The target was the acetyl-CoA carboxylase biotin carboxyl carrier protein subunit from Actinomycetes.

Target sequence: MSSTLQAVTSDIPALVQEVMAEKGRRVSEGDILLILEAMKMEIPVFAETDGYVAEVHVGAGDLVREEQTVITLAT

Starting minibinder: MFFDDDRRRRRLRRRLRRLIREINYYLELIQIALRRMPDTIKQRILIFIFRFAIFLYIEVKRRMKRNPDSEEYIKVLMIILDMLKIILRIAREQ

Structure prediction before any mutation:
């Protein structure tokens, strides 16, 4: 079994509305890691693989840019 | 020939990066412009169309992650960019 770090990035410039991910917690593919917002549109960010949360880089109220890493997963 | 395929993929990726950069420039400008507009029917319609454009763009980016080397993305991203240019133009009209 090998573990690799994967960056979870924002697709667009947005505001972080809520962070569900917690460092050290297990996640499954399809789990919502955080919710972004642009013009009041909620944009969920999903885990694309099974794994666990290695690092959370952002908090509610943060502004993020396209391609900015928001979460690091260990897979 | 190995080098011909690699050059084609590099050219495609450069075009896609340029389009994505331009789209994100407009996404930032439109959010600023829409926030400055009064709460009118015009503003609500533009926000609706803008949200639809964002939805389409995110779907394209998801597909690009799964299959990054399709030239079809150029056409779709250009359509999205055209939508964003129109939204910004209307948002700035007096």

None of these binders was made or assayed; all structures and binding effects are predictions.

## Variant 1: R35K/F50Y

Binder residues R35 and F50 both rested against target M39. The predicted effect of R35K/F50Y was strongly negative, and the starting sequence remained the working design. No reliable binding mode emerged, so neither substitution could be singled out.

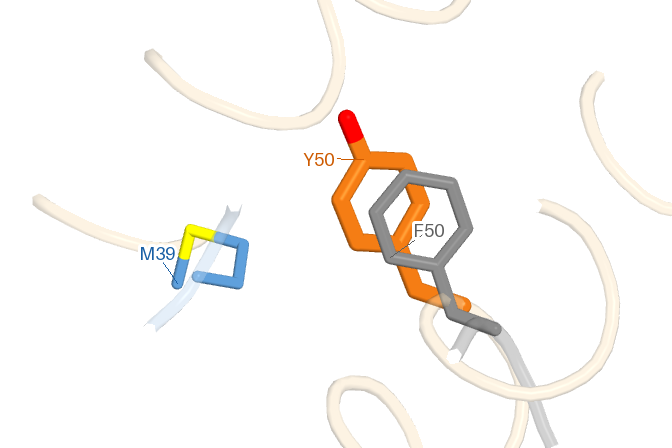
F50Y beside target M39, with the old side chain gray, the new one orange and the target's residues blue. Dashes in these pictures mark polar contacts in a single prediction; the text goes by what most predictions agree on, which may be fewer bonds.

## Variant 2: R35N/R51L/R62L/K65P

Besides R35, this variant replaced three residues of the binder's helix 2. R51 hydrogen-bonded to the target's M39 backbone and touched M41, K65 paired with target D11 and E48, and R62 had no regular partner. A large predicted loss followed, with no dependable pose. Lost polar bonds or a helix-distorting proline could have been responsible.

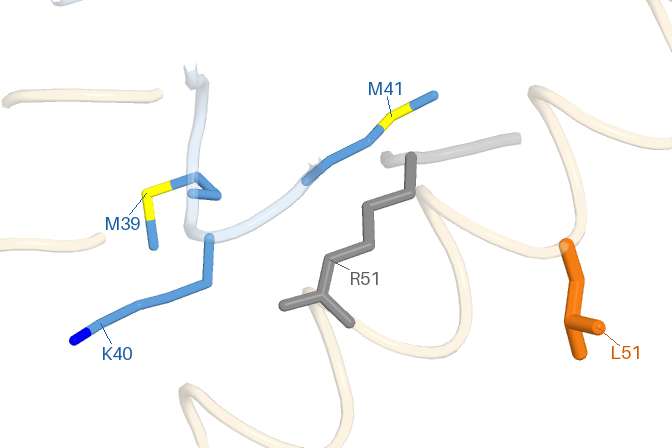
R51L overlaid on the earlier pose, near target M39, K40 and M41.

## Variant 3: E28N/Q31W/I47L/Y57F

Binder E28, I47 and Y57 touched target P13, M39 and I12, respectively, while Q31 hydrogen-bonded to the P13 backbone and lay against M39. Replacing all four was predicted to be severely damaging. The complex was too uncertain to show why.

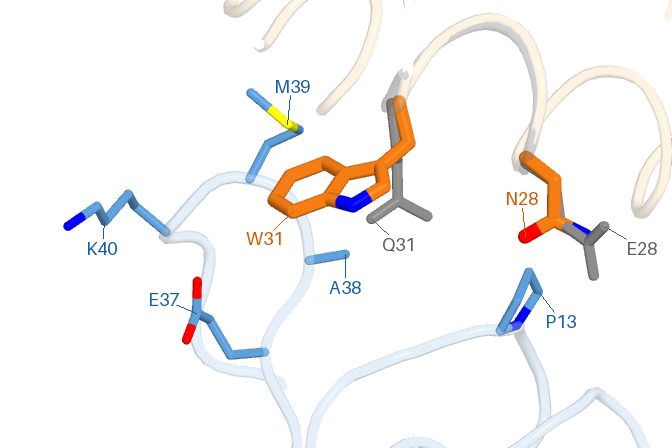
Q31W and E28N overlaid on the earlier pose, near target P13 and E37 to K40.

## Variant 4: I54V

Binder I54, in helix 2, leaned on target M41. Shortening it to valine was predicted to be tolerated, but offered no advantage and was not kept. V54 still reached M41, and binder F50 now met target A38, suggesting that the missing methyl group was dispensable.

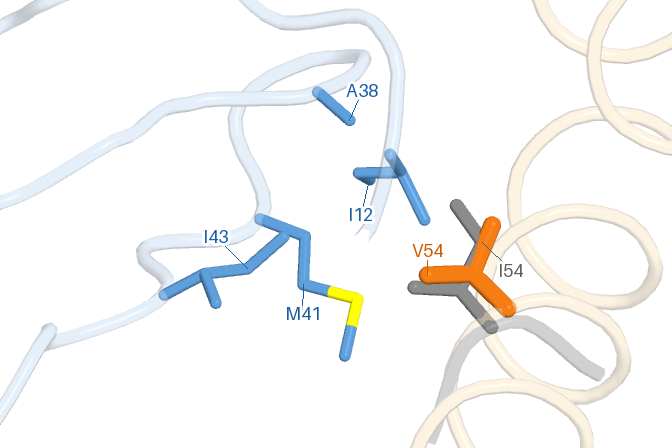
I54V among target I12, A38, M41 and I43.

## Variant 5: Q31W/R35L/Y57F

These substitutions affected binder Q31, bonded to the target's P13 backbone, R35, which shared target M39 with it, and Y57, beside target I12. The modelled interaction became much weaker, and the binder's placement was uncertain. Q31W and Y57F were also in variant 3, making the bulky indole or the missing hydroxyl plausible causes, but the two were never separated.

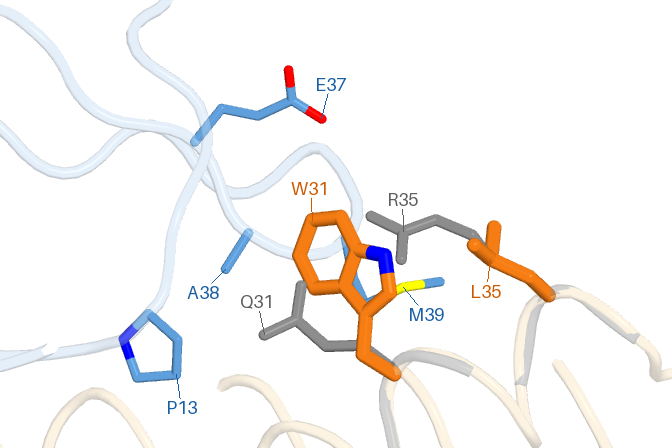
Q31W and R35L overlaid on the earlier pose, near target P13, E37, A38 and M39.

## Variant 6: N24S/F50M/K65R

Binder N24, in helix 1, touched target E66, F50 lay on target M39, and K65 formed salt bridges with target D11 and E48. Together the substitutions gave a predicted gain, and this became the working design.

S24 and the unchanged Y57 now both hydrogen-bonded to E66, and R65 kept both salt bridges while packing against E48. M39 remained against M50 and gained binder I54 as a neighbour, though it lost R35 and I47. Better pairing with the target's acidic loops may explain the gain.

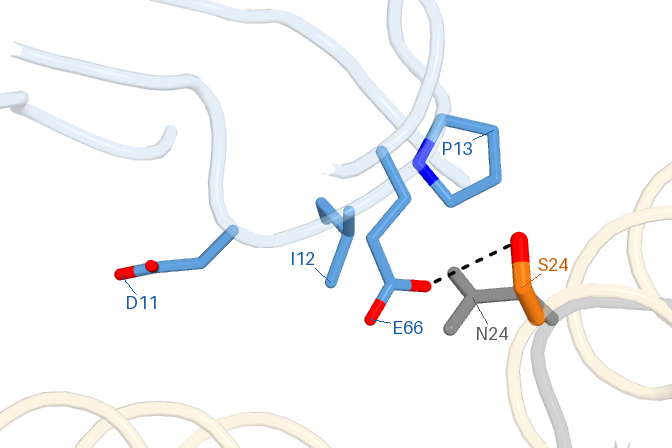
N24S beside target E66, with D11, I12 and P13.

## Variant 7: M50Q/I58V

Binder M50 covered target M39, and I58 reached target D11 and I43. The paired substitution brought a large predicted loss and was discarded. No trustworthy pose was available, but a polar amide at 50 and a shorter chain at 58 may have eroded hydrophobic packing.

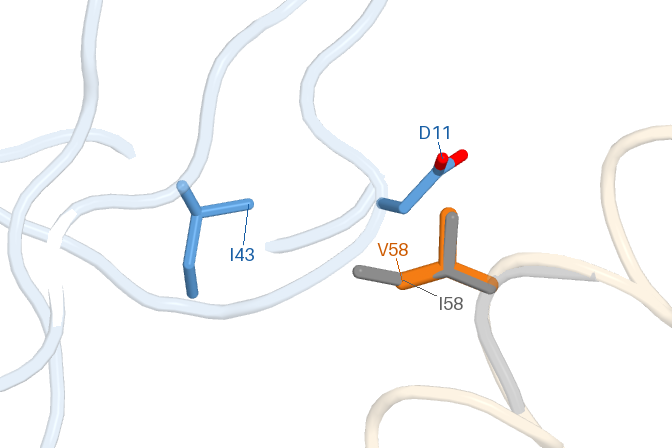
I58V overlaid on the earlier pose, near target D11 and I43.

## Variant 8: F55L

F55, in the binder's helix 2, made no lasting contact with the target. Leucine here was predicted to be advantageous and entered the working design. L55 reached target M41, and binder I58 gained a contact with target I12. The smaller, branched side chain probably fitted beside the methionine more readily than a rigid ring.

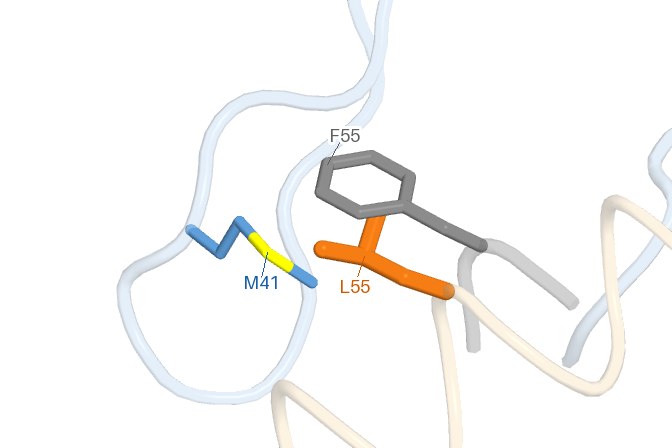
F55L beside target M41.

## Variant 9: L34I/M50Y/R51K/I58F

Binder L34 and M50 flanked target M39, R51 bonded to its backbone, and I58 lay against target I12 and I43. For this combination the predicted effect was sharply negative, and it was dropped. The geometry was unresolved, although two new aromatic rings might have crowded surfaces previously met by slimmer chains.

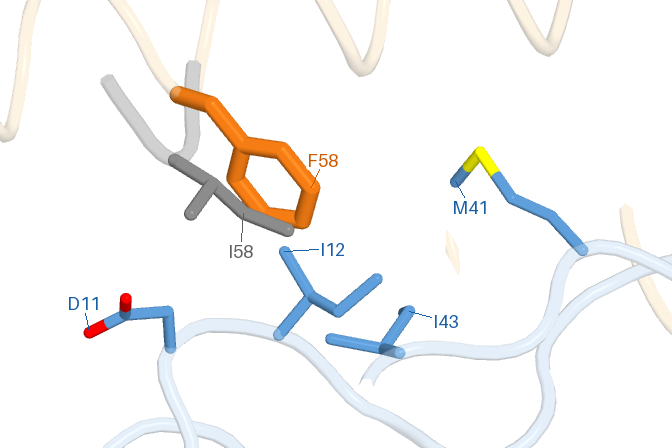
I58F among target D11, I12, M41 and I43.

## Variant 10: E28I/I47T

Binder E28 touched target P13 and formed a salt bridge with the target's own R65, while binder I47 was again in contact with target M39. With E28I/I47T the modelled interaction grew stronger, and both were carried forward.

I28 stayed on P13 and T47 on M39, although the salt bridge disappeared and binder I54 drew away from M39. A nonpolar partner may suit the proline ring better, but neither substitution was examined alone.

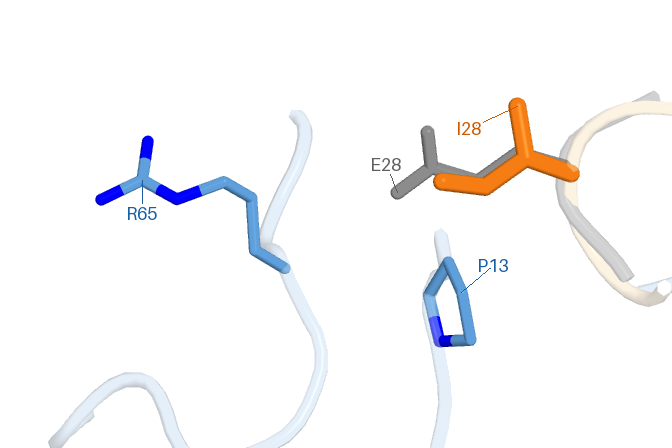
E28I beside the target's P13 and R65.

## Variant 11: L34V/I54L/R65K

Binder L34 and I54 contacted target M39 and M41, respectively, and binder R65 bridged target D11 and E48. The substitutions were predicted to be highly damaging and were not adopted. V34 fell short of the target, and K65 paired only with D11. Those losses may have outweighed the wider reach of L54, which touched target I12, A38 and M41.

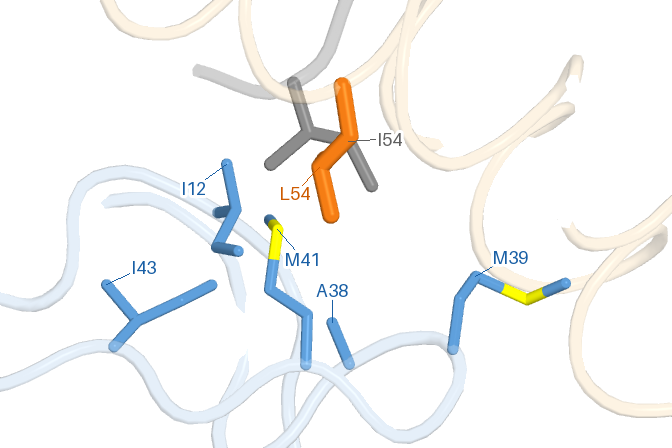
I54L among target I12, A38, M39, M41 and I43.

## Variant 12: T47E/R51M/I58L/K61I

Along the binder's helix 2, T47 and R51 engaged target M39, and I58 met target I12 and I43. K61 bonded to the target's D11 backbone and paired with its E66 and E67. The result was a large predicted loss, leaving the working design unchanged.

The binder docked differently: E47 had no stable partner, while M51 met target K40, L58 met M41 and E42, and I61 met P44. The polar bonds of R51 and K61 had probably helped to orient the helix.

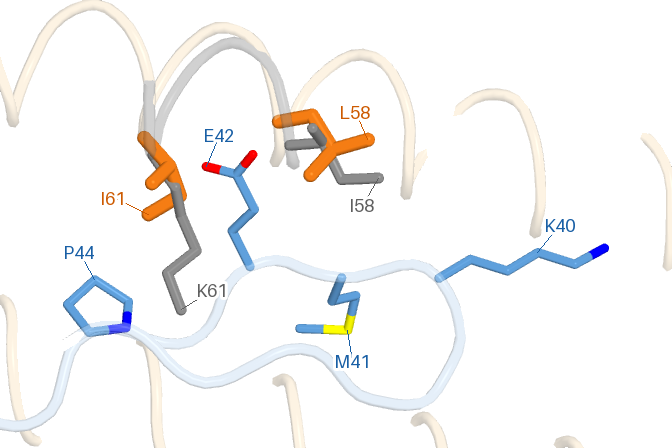
K61I and I58L near target K40, M41, E42 and P44, with the old binder overlaid on the new pose.

## Variant 13: D4F/Q31E/A33R/K75R

Of these binder residues, only Q31 consistently touched the target, at M39 and the P13 backbone. The predicted effect was positive, and all four substitutions joined the working design.

E31 hydrogen-bonded to the M39 backbone instead and packed against target A38 and M39. Binder I20 also reached target E66, and I54 regained M39. These contacts may have offset the repulsion between E31 and nearby target E37, though the other substitutions could have contributed indirectly.

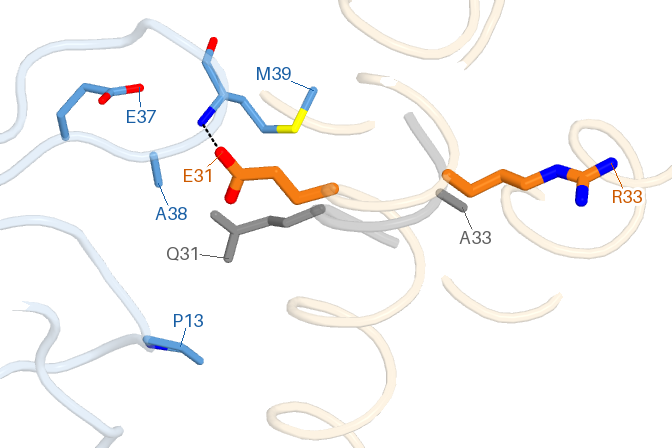
Q31E and A33R with target P13, E37, A38 and M39.

## Variant 14: I58L

Binder I58 sat against target I12 and I43. Changing it to leucine left the modelled interaction about as strong, so isoleucine stayed. L58 kept both contacts and added target D11, suggesting that this substitution was not by itself behind the loss in variant 12.

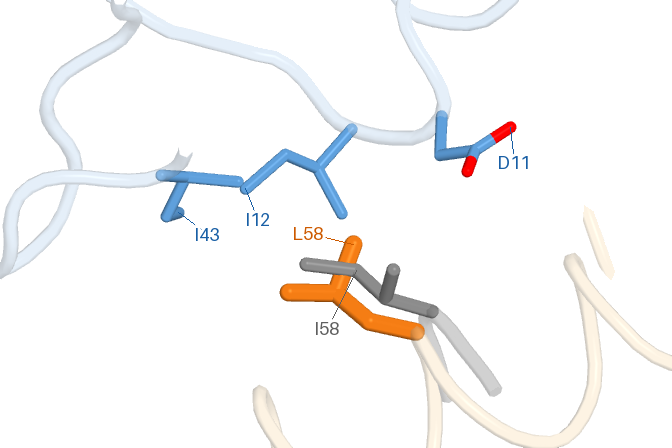
I58L beside target D11, I12 and I43.

## Variant 15: L27Y/L34N

In the binder's helix 1, L27 covered target I12 and P13, and L34 touched target M39. A steep predicted loss ruled out this pair, and no convincing complex formed. Tyrosine may have been too bulky for its site, or asparagine too short and polar for the methionine.

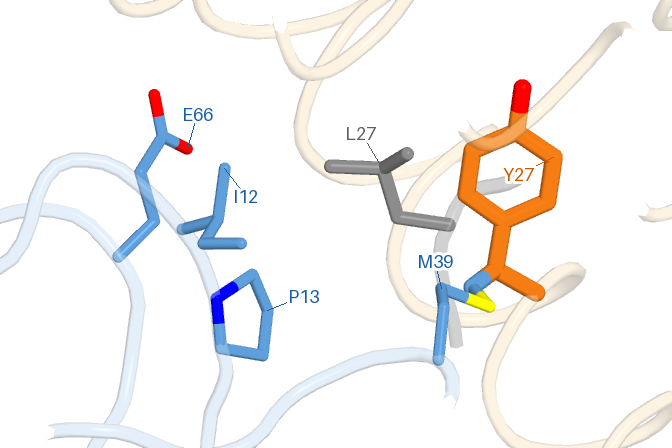
L27Y with target I12, P13, M39 and E66.

## Variant 16: T47W

Binder T47 bordered target M39. Tryptophan made the modelled interaction weaker and was not retained. W47 touched target M39 and K40, and binder I30 reached M39, but L34 lost it. The large ring seems to have rearranged the packing unfavorably despite adding contacts.

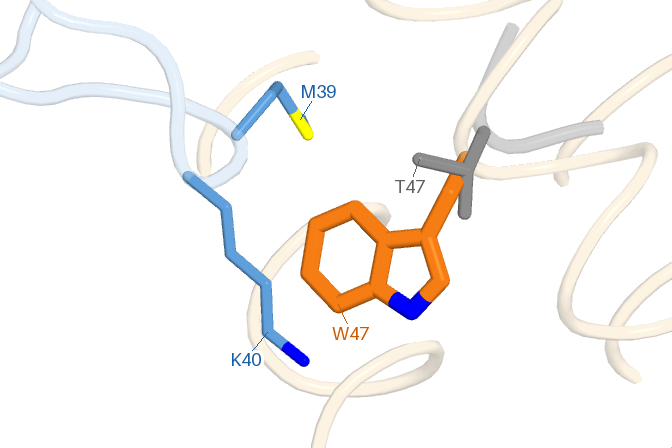
T47W beside target M39 and K40.

## What the predictions favor

The best design was variant 13, which showed a large predicted gain over the start and carried D4F/N24S/E28I/Q31E/A33R/I47T/F50M/F55L/K65R/K75R.

Final sequence: MFFFDDRRRRRLRRRLRRLIREISYYLILIEIRLRRMPDTIKQRILTFIMRFAILLYIEVKRRMRRNPDSEEYIRVLMIILDMLKIILRIAREQ

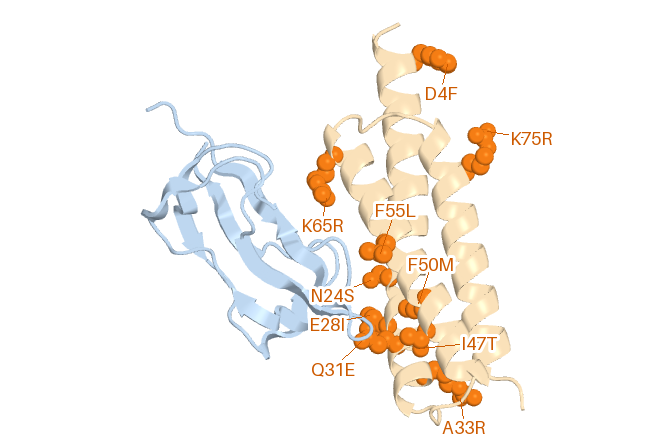
The final complex, with the target pale blue, the binder pale orange and side chains that differ from the start as orange spheres.

The predictions favored mostly aliphatic packing on the target's nonpolar residues. In the confidently modelled final complex, binder L34, T47, M50 and I54 surrounded target M39, while I54 and L55 covered M41. Binder L27, I28, Y57 and I58 met the patch formed by target I12, P13 and I43. Only L55 produced a gain in isolation; valine at 54 and leucine at 58 were neutral.

Around this core, the models favored polar partners. Binder E31 and R51 bonded to the target's M39 backbone, the hydroxyls of S24 and Y57 bonded to target E66, and the long cationic chains of K61 and R65 paired with target D11, E48, E66 and E67.

The predictions argued directly against tryptophan at binder position 47. On the less certain evidence of combined substitutions, they also favored avoiding tryptophan at 31, tyrosine at 27, tyrosine or glutamine at 50, and the replacement of L34, R51, Y57 or K61.